The chemical problem at this site on a bacterial beta-hydroxyacyl-ACP dehydratase was to cover a largely nonpolar patch while also satisfying the backbone of an exposed strand. Strand edges offer hydrogen bonds to a partner chain, whereas the neighbouring helix and loops here presented aliphatic and aromatic side chains, interspersed with arginines. All structures and binding outcomes described here were computed, with designs judged by their predicted interfaces, and none was measured.

The target sequence was: MRFVFVDRVLDLEPGRAIETIKSVSASEDVFADHFPGFPILPGALIVEAFDQAARLLIAESHGFMRGGRLVRLTRAAFRRFVRPGDQLRVRCERRGEGWTVVAGATVDGERVATATLEYALEDGPADGFAGLARELRSVPAALARRVPA

The starting minibinder, 69 residues long, was: PKITKIDIHFYKDEDGKRIMITKYIADGEEKEIKKENVTFVTFKNLLEFDRDTGNPDALYGAELNIIFD

Modelled complex:
């Protein structure tokens, strides 16, 4: 099953940071399997949300002429359950001169997860996340910003 | 079982097969799961980890690290 974890981009500073939001819906197929009678968003899908937000930041920062390939996830921690009805707010911030991204997620202002993600840049059109790009057609035009290198 | 640390390494073996090795600490004891012919889709492999360990919230309360070859 494929999930897109960017409903809307709330802020984007090319080369520096992105903030996104995902409304966690009770109709998501994953809750039928995780877990009957105890629906929680798997920590794995929070990682997916971090990766999608970070890759969008990288692609936007390079005019979609280069994209990010995740090479390392470190110190990922999942502190609070995320449930149907929650708004998962994700912020990714670039650290240093490479593409290391510190990511955090909040629900109702409370930190639910954090991680550090490291990316290698890949040349060429960043169309390789077609599922995410398909969902971006519903995202406000403010995402059209471009990045200095 | 209480899982406190999970380290995952994705790599290709000499035959080009995609390998996933998960090393984890459960109740203070090191354990390992190896899977072959895995996909690049990270979250699917992590969802299977909950099922493989019989621990429906394995990631919650643990430190997770992943290296992609």

In the starting model, the binder's fourth strand ran alongside the target's strand, with hydrogen bonds from binder L64, N65, I66 and F68 to the target backbone between V71 and A76. The preceding binder loop placed L59, Y60 and G61 around target F78. The binder's first helix set F43, L46 and L47 against target E48, A44 and P42, respectively. This design served as the current lead at the outset, and each variant made a single replacement in whichever design then held that place.

Replacing L with A at position 46 made the modelled interaction much weaker. In the binder's helix, the leucine had rested against target A44, while the alanine found no consistent partner. The binder shifted, and its F43, L47 and P56 lost their contacts with target E48, P42 and F35. New contacts from binder I8, T22 and I25 to target A44, L45 and D29 did not compensate. Because target A44 offers only a methyl group, the binder probably needed a longer side chain to reach it and keep the helix seated.

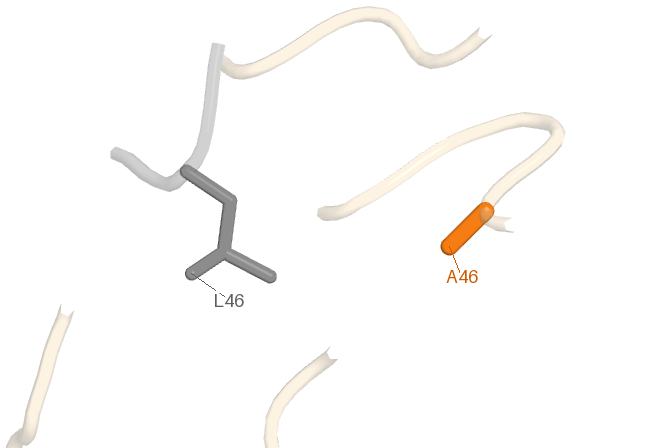
L to A at position 46, with the old binder superimposed on the new pose and no target residue near enough to draw; close-ups show the old side chain in gray, the new one in orange and target residues in blue. Here and below, any dashes link polar atoms that lie close in one sampled model; the text counts only contacts that most of the models share.

With P to S at position 56, predicted affinity was essentially unchanged, and the current lead stayed in place. The proline, in the binder loop after the helix, had lain against target F35, and the serine did the same. Proline often stiffens a loop and pairs well with aromatic rings, but neither property appeared necessary here.

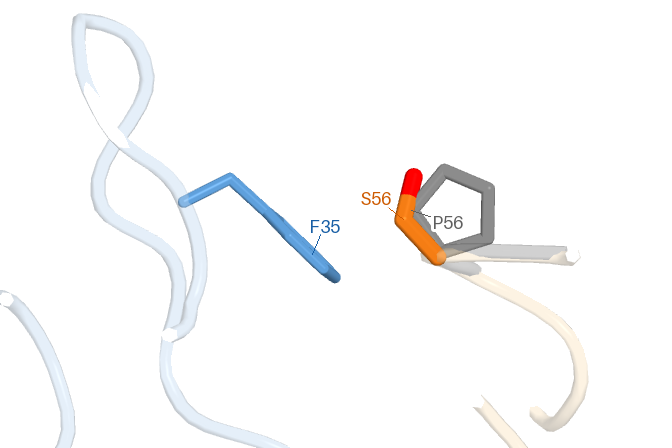
P to S at position 56, beside target F35.

The variant with G to W at position 61 ranked far worse. This binder loop glycine had formed a backbone hydrogen bond with target F78, and with tryptophan the complex could no longer be placed reliably. Glycine allows close approach between chains and backbone angles that other residues find costly. A large indole may have interfered with either.

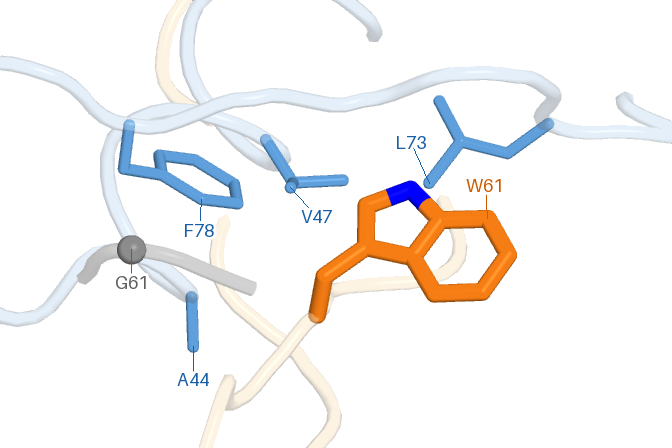
G to W at position 61, overlaid on the earlier pose with target A44, V47, L73 and F78.

Changing L to M at position 64 lowered predicted affinity sharply. From the binder's fourth strand, the leucine had nestled among target L73, A76 and F78 while its backbone bonded to target R75 and A76. Methionine kept the backbone bonds and still touched A76 and F78, but it lost L73 and the binder moved. Both residues are nonpolar and similar in volume, so the likely difference was shape: forked leucine could meet several sides of the hollow in a way that an unbranched chain did not.

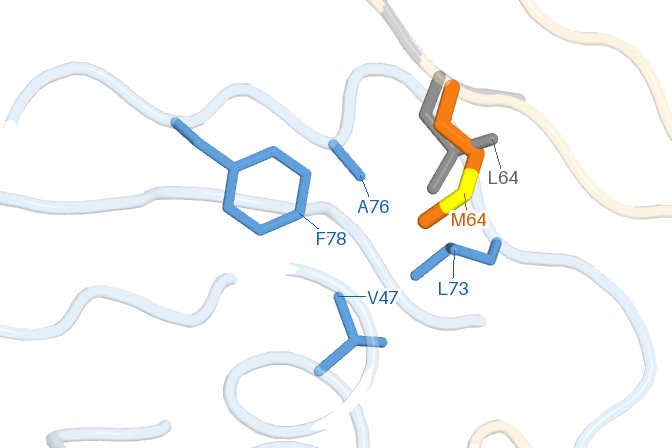
L to M at position 64, among target V47, L73, A76 and F78.

A to D at position 62 scored far below the current lead. The alanine sat in the binder loop just before the fourth strand and only grazed target A76, A77 and F78. The aspartate variant had no dependable binding arrangement. A carboxylate would be poorly accommodated beside these nonpolar residues, although added bulk or a change in loop shape could also have been responsible.

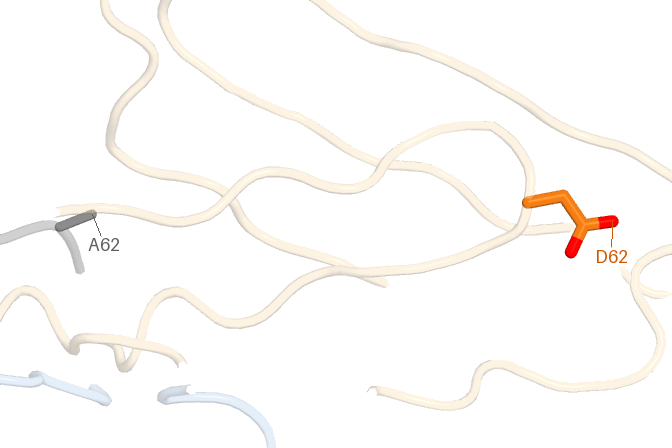
A to D at position 62, overlaid on the earlier pose, with no target residue within drawing range.

A to V at position 62 was also predicted to bind much worse. In place of alanine's light touch on target A76, A77 and F78, the model gave no trustworthy interface. Since valine is uncharged, charge alone could not account for both results at this position. The loop seemed to need a small residue, perhaps to hold the shape that led into the strand.

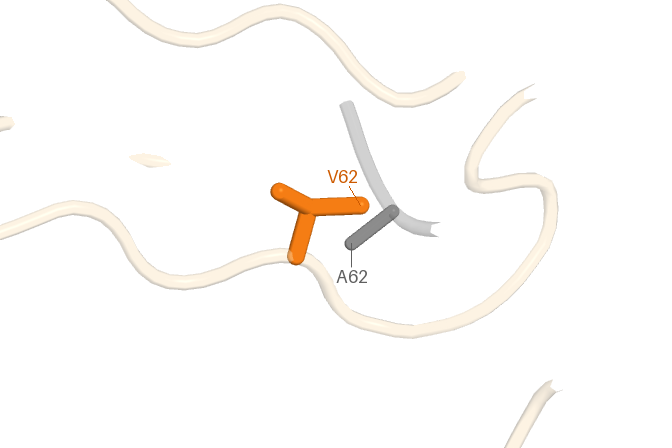
A to V at position 62, with no target residue close enough to appear.

After I to P at position 67, the modelled interaction became far weaker. The isoleucine, on the binder's fourth strand, had leaned on target R72, whose side chain has a nonpolar stem. With proline, the binder's placement was uncertain. Proline lacks an amide hydrogen and restricts the backbone, so it probably distorted the strand between binder I66 and F68, both of which had bonded to the target backbone.

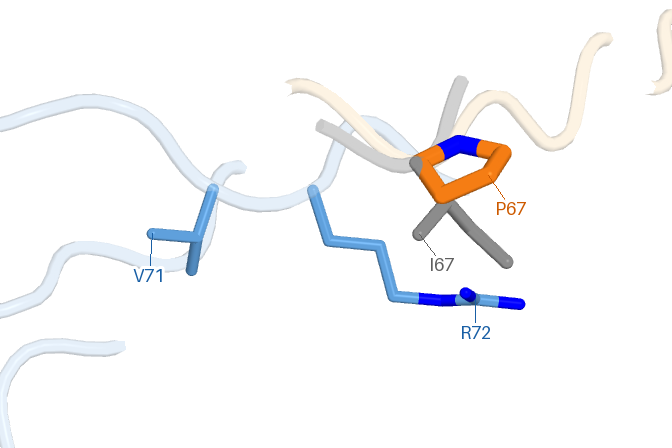
I to P at position 67, next to target V71 and R72.

Predicted affinity decreased greatly with L to F at position 47. The leucine had reached from the binder's helix to target P42, and the phenylalanine variant yielded no convincing complex. An aromatic ring can stack well on proline, but it is longer and less adaptable than leucine, and the space beside this target loop may have been too confined for it.

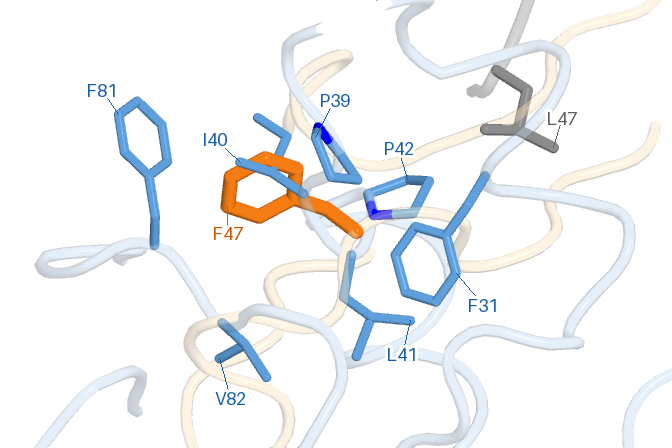
L to F at position 47, overlaid on the earlier pose near target F31, I40, L41, P42, F81 and V82.

L to F at position 64 ranked far below the current lead. Leucine's fit against target L73, A76 and F78, along with its backbone bonds to target R75 and A76, gave way to an unreliable docking. Taken with the methionine result, this suggested that nonpolar character was insufficient in this hollow. Neither a flexible chain nor a flat ring reproduced the fit of leucine.

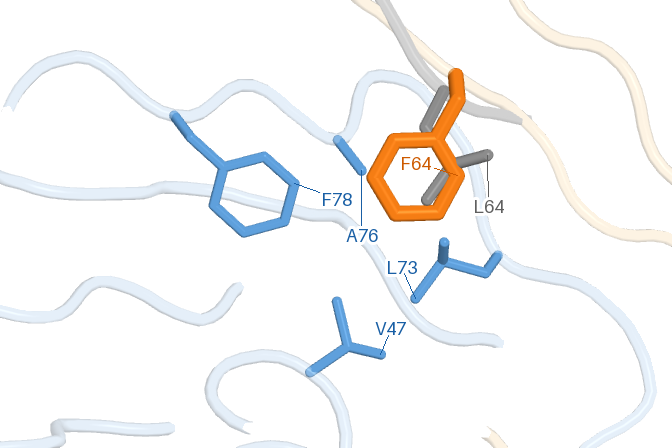
L to F at position 64, with target V47, L73, A76 and F78.

The replacement of I by D at position 66 was predicted to bind far worse. In the middle of the binder's fourth strand, isoleucine had engaged target L73 through both backbone hydrogen bonding and side-chain packing. No well-defined complex emerged with aspartate. It would have put a charge against a leucine, and it favors strand geometry much less than isoleucine does, so both parts of the contact plausibly suffered.

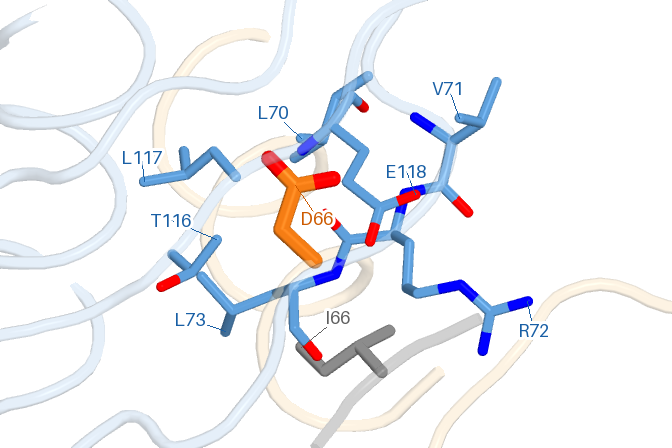
I to D at position 66, overlaid on the earlier pose with target L70, V71, R72, L73 and L117.

R to H at position 51 ranked about level with the current lead and was not kept. The arginine, in the binder's helix, had only brushed target D33, and the histidine made no persistent contact. Although arginine and aspartate carry opposite charges, this glancing encounter apparently contributed little.

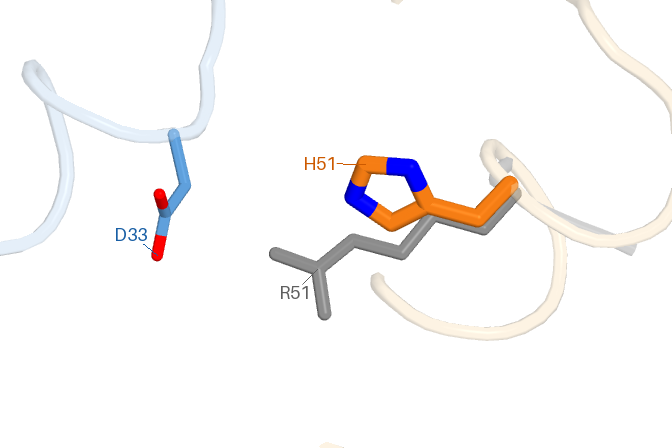
R to H at position 51, near target D33.

With F to I at position 68, predicted affinity increased, and the variant became the current lead. Near the end of the binder's fourth strand, isoleucine preserved what phenylalanine had done, packing against target L70 and V71 and bonding to the V71 backbone. Farther away, binder D50 gained packing against target H34, and binder P56 reached target F38. The unchanged local partners did not explain the gain. One possibility was that isoleucine, which branches at its beta carbon and favors strands, helped the whole binder settle more snugly.

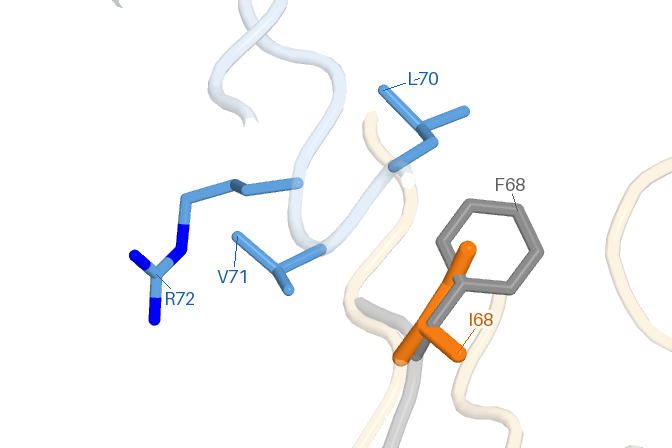
F to I at position 68, alongside target L70, V71 and R72.

In the new lead, which carried I68, A to M at position 62 made the modelled interaction much weaker. Methionine skimmed target A76, A77 and F78 just as alanine had, while binder D57 lost a contact it had made with target F81. The longer side chain thus added no useful packing and may have disturbed the binder's loop. Charged, branched and long flexible residues had now all fared badly here, consistent with a need for small size.

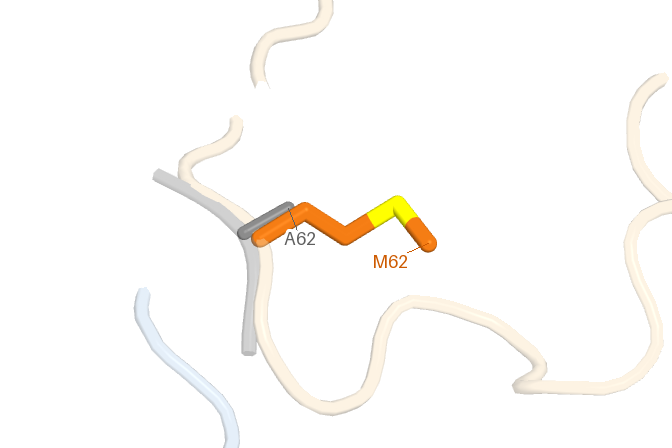
A to M at position 62, with no target residue near enough to be shown.

D to G at position 50 left predicted affinity about where it had been, so the lead retained its aspartate. That helix residue had hydrogen bonded to target H34 and packed against it, whereas glycine made no lasting contact. Elsewhere, binder L59 picked up target A44 and binder D57 lost target F81. The bond to the histidine seemed dispensable, perhaps because water could satisfy the same groups or because the small rearrangement offset its loss.

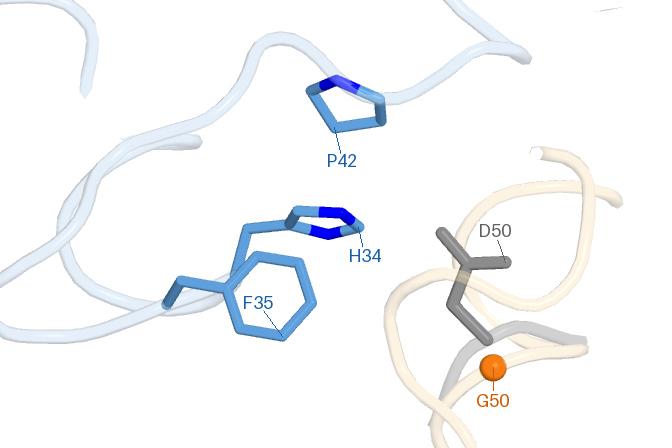
D to G at position 50, with target H34, F35 and P42.

The variant carrying L to V at position 59 scored far below the current lead. The leucine had extended from the binder's loop to target G43 and F78, bridging the start of the target's helix and its strand. With valine, the model could not settle on a credible pose. Valine is shorter by one carbon and branches closer to the backbone, so it probably could not fill the space over the target's glycine.

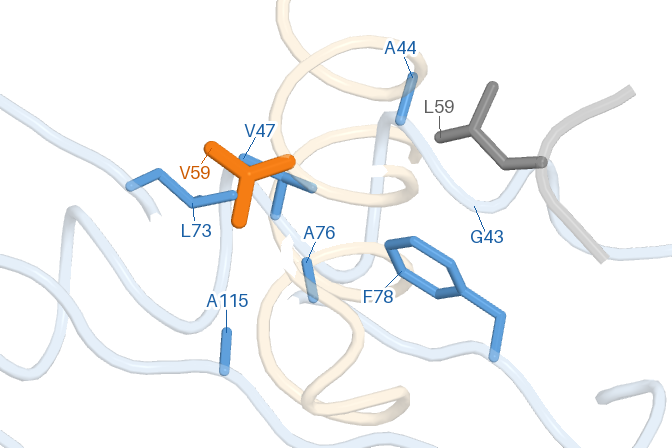
L to V at position 59, overlaid on the earlier pose among target G43, A44, V47, L73, A76 and F78.

I to W at position 66 caused a large decrease in predicted affinity. Isoleucine's packing and backbone pairing with target L73 were replaced by a poorly determined interface. Tryptophan is largely nonpolar, but its bulk may have held the strands apart. Together with the aspartate variant, it pointed to a preference for a medium-sized aliphatic residue suited to a strand.

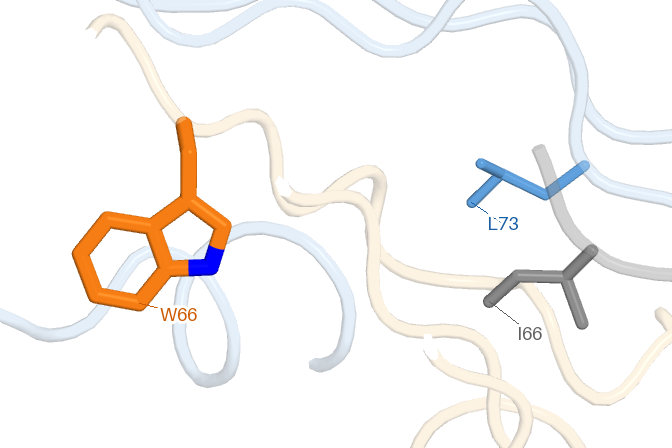
I to W at position 66, overlaid on the earlier pose beside target L73.

Replacing V with D at position 41 strengthened the modelled interaction, and this variant took over as the current lead, keeping I68. The valine, in the binder loop just before the helix, had made no regular contact with the target. The aspartate formed a salt bridge with target R2, which was the likely source of the gain. Unlike the aspartates tried at positions 62 and 66, this one had an oppositely charged partner, and it displaced no established contact.

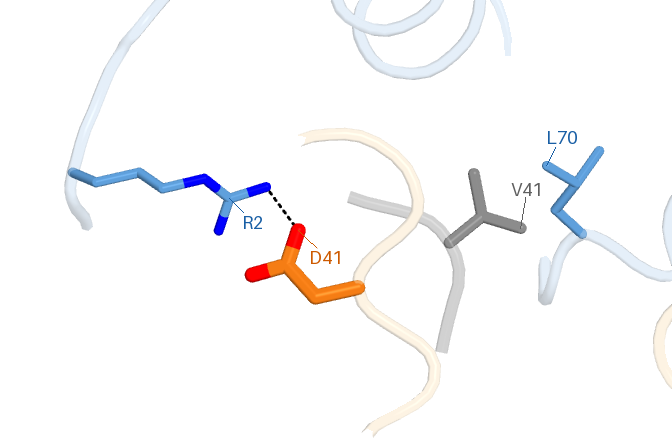
V to D at position 41, with target R2 and L70.

E to I at position 63 ranked far worse than the lead carrying D41 and I68. The glutamate, at the start of the binder's fourth strand, had lain against target R75, and the isoleucine variant lacked a reliable bound arrangement. No salt bridge had been evident in the modelled contact, but a long acidic side chain may still have suited the neighbouring arginine. Isoleucine's preference for strands was evidently not enough here, and the exact cause remained unclear.

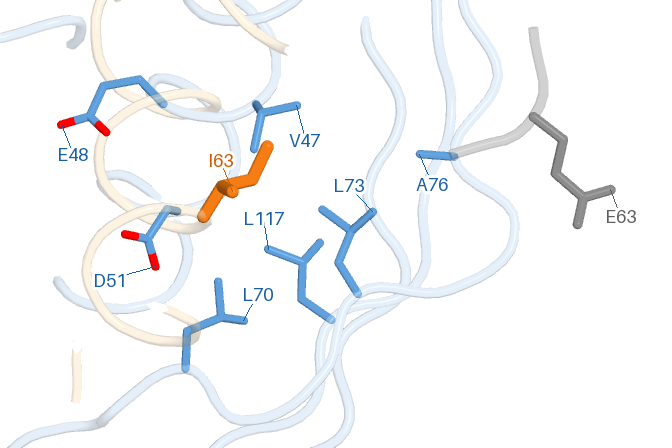
E to I at position 63, overlaid on the earlier pose with target V47, E48, D51, L73 and A76.

The best design overall combined F to I at position 68 with V to D at position 41. It was predicted to bind far better than the starting design, and its interface was modelled with confidence. The strand pairing was intact, and binder F43 now lay against target R2, F3, A44 and L45 as well as E48.

The final sequence was: PKITKIDIHFYKDEDGKRIMITKYIADGEEKEIKKENVTFDTFKNLLEFDRDTGNPDALYGAELNIIID

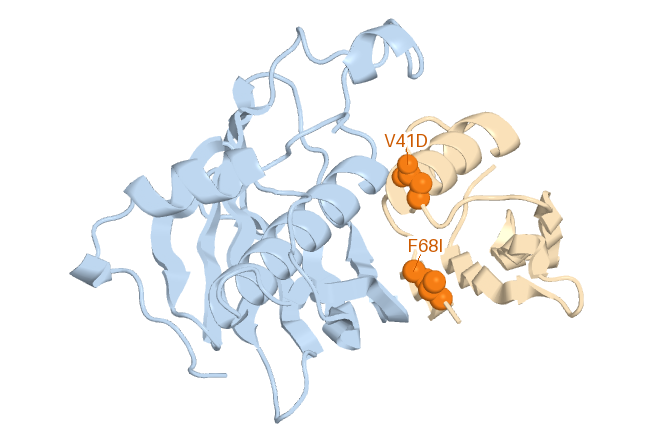
The whole final complex, with the target in pale blue, the binder in pale orange and the side chains that differ from the start as orange spheres.

For this target, the predictions favored a binder that paired an undistorted strand with the target backbone from V71 to F78 and fitted aliphatic side chains of particular shapes beside it. Binder L64 suited the hollow formed by target L73, A76 and F78, I66 suited target L73, I67 lay along target R72, and isoleucine was preferred to phenylalanine at position 68 against target L70 and V71. Leucines at binder positions 46, 47 and 59 covered the patch around target P42, G43 and A44, with L59 also reaching F78. The binder's loop did best with glycine at 61 and alanine at 62, and the favored acidic residues were D41 opposite target R2 and E63 beside target R75. Binder F43 and Y60 made broad contacts but were never varied, while positions 50, 51 and 56 each tolerated the replacement tried. The changes to avoid, on these predictions, were shortening the leucines at 46 or 59, introducing aromatic bulk at 47, 61, 64 or 66, enlarging 62, straightening the branched side chain at 64, trading the glutamate at 63 for a nonpolar residue, and putting proline or a charge facing nonpolar residues into the pairing strand.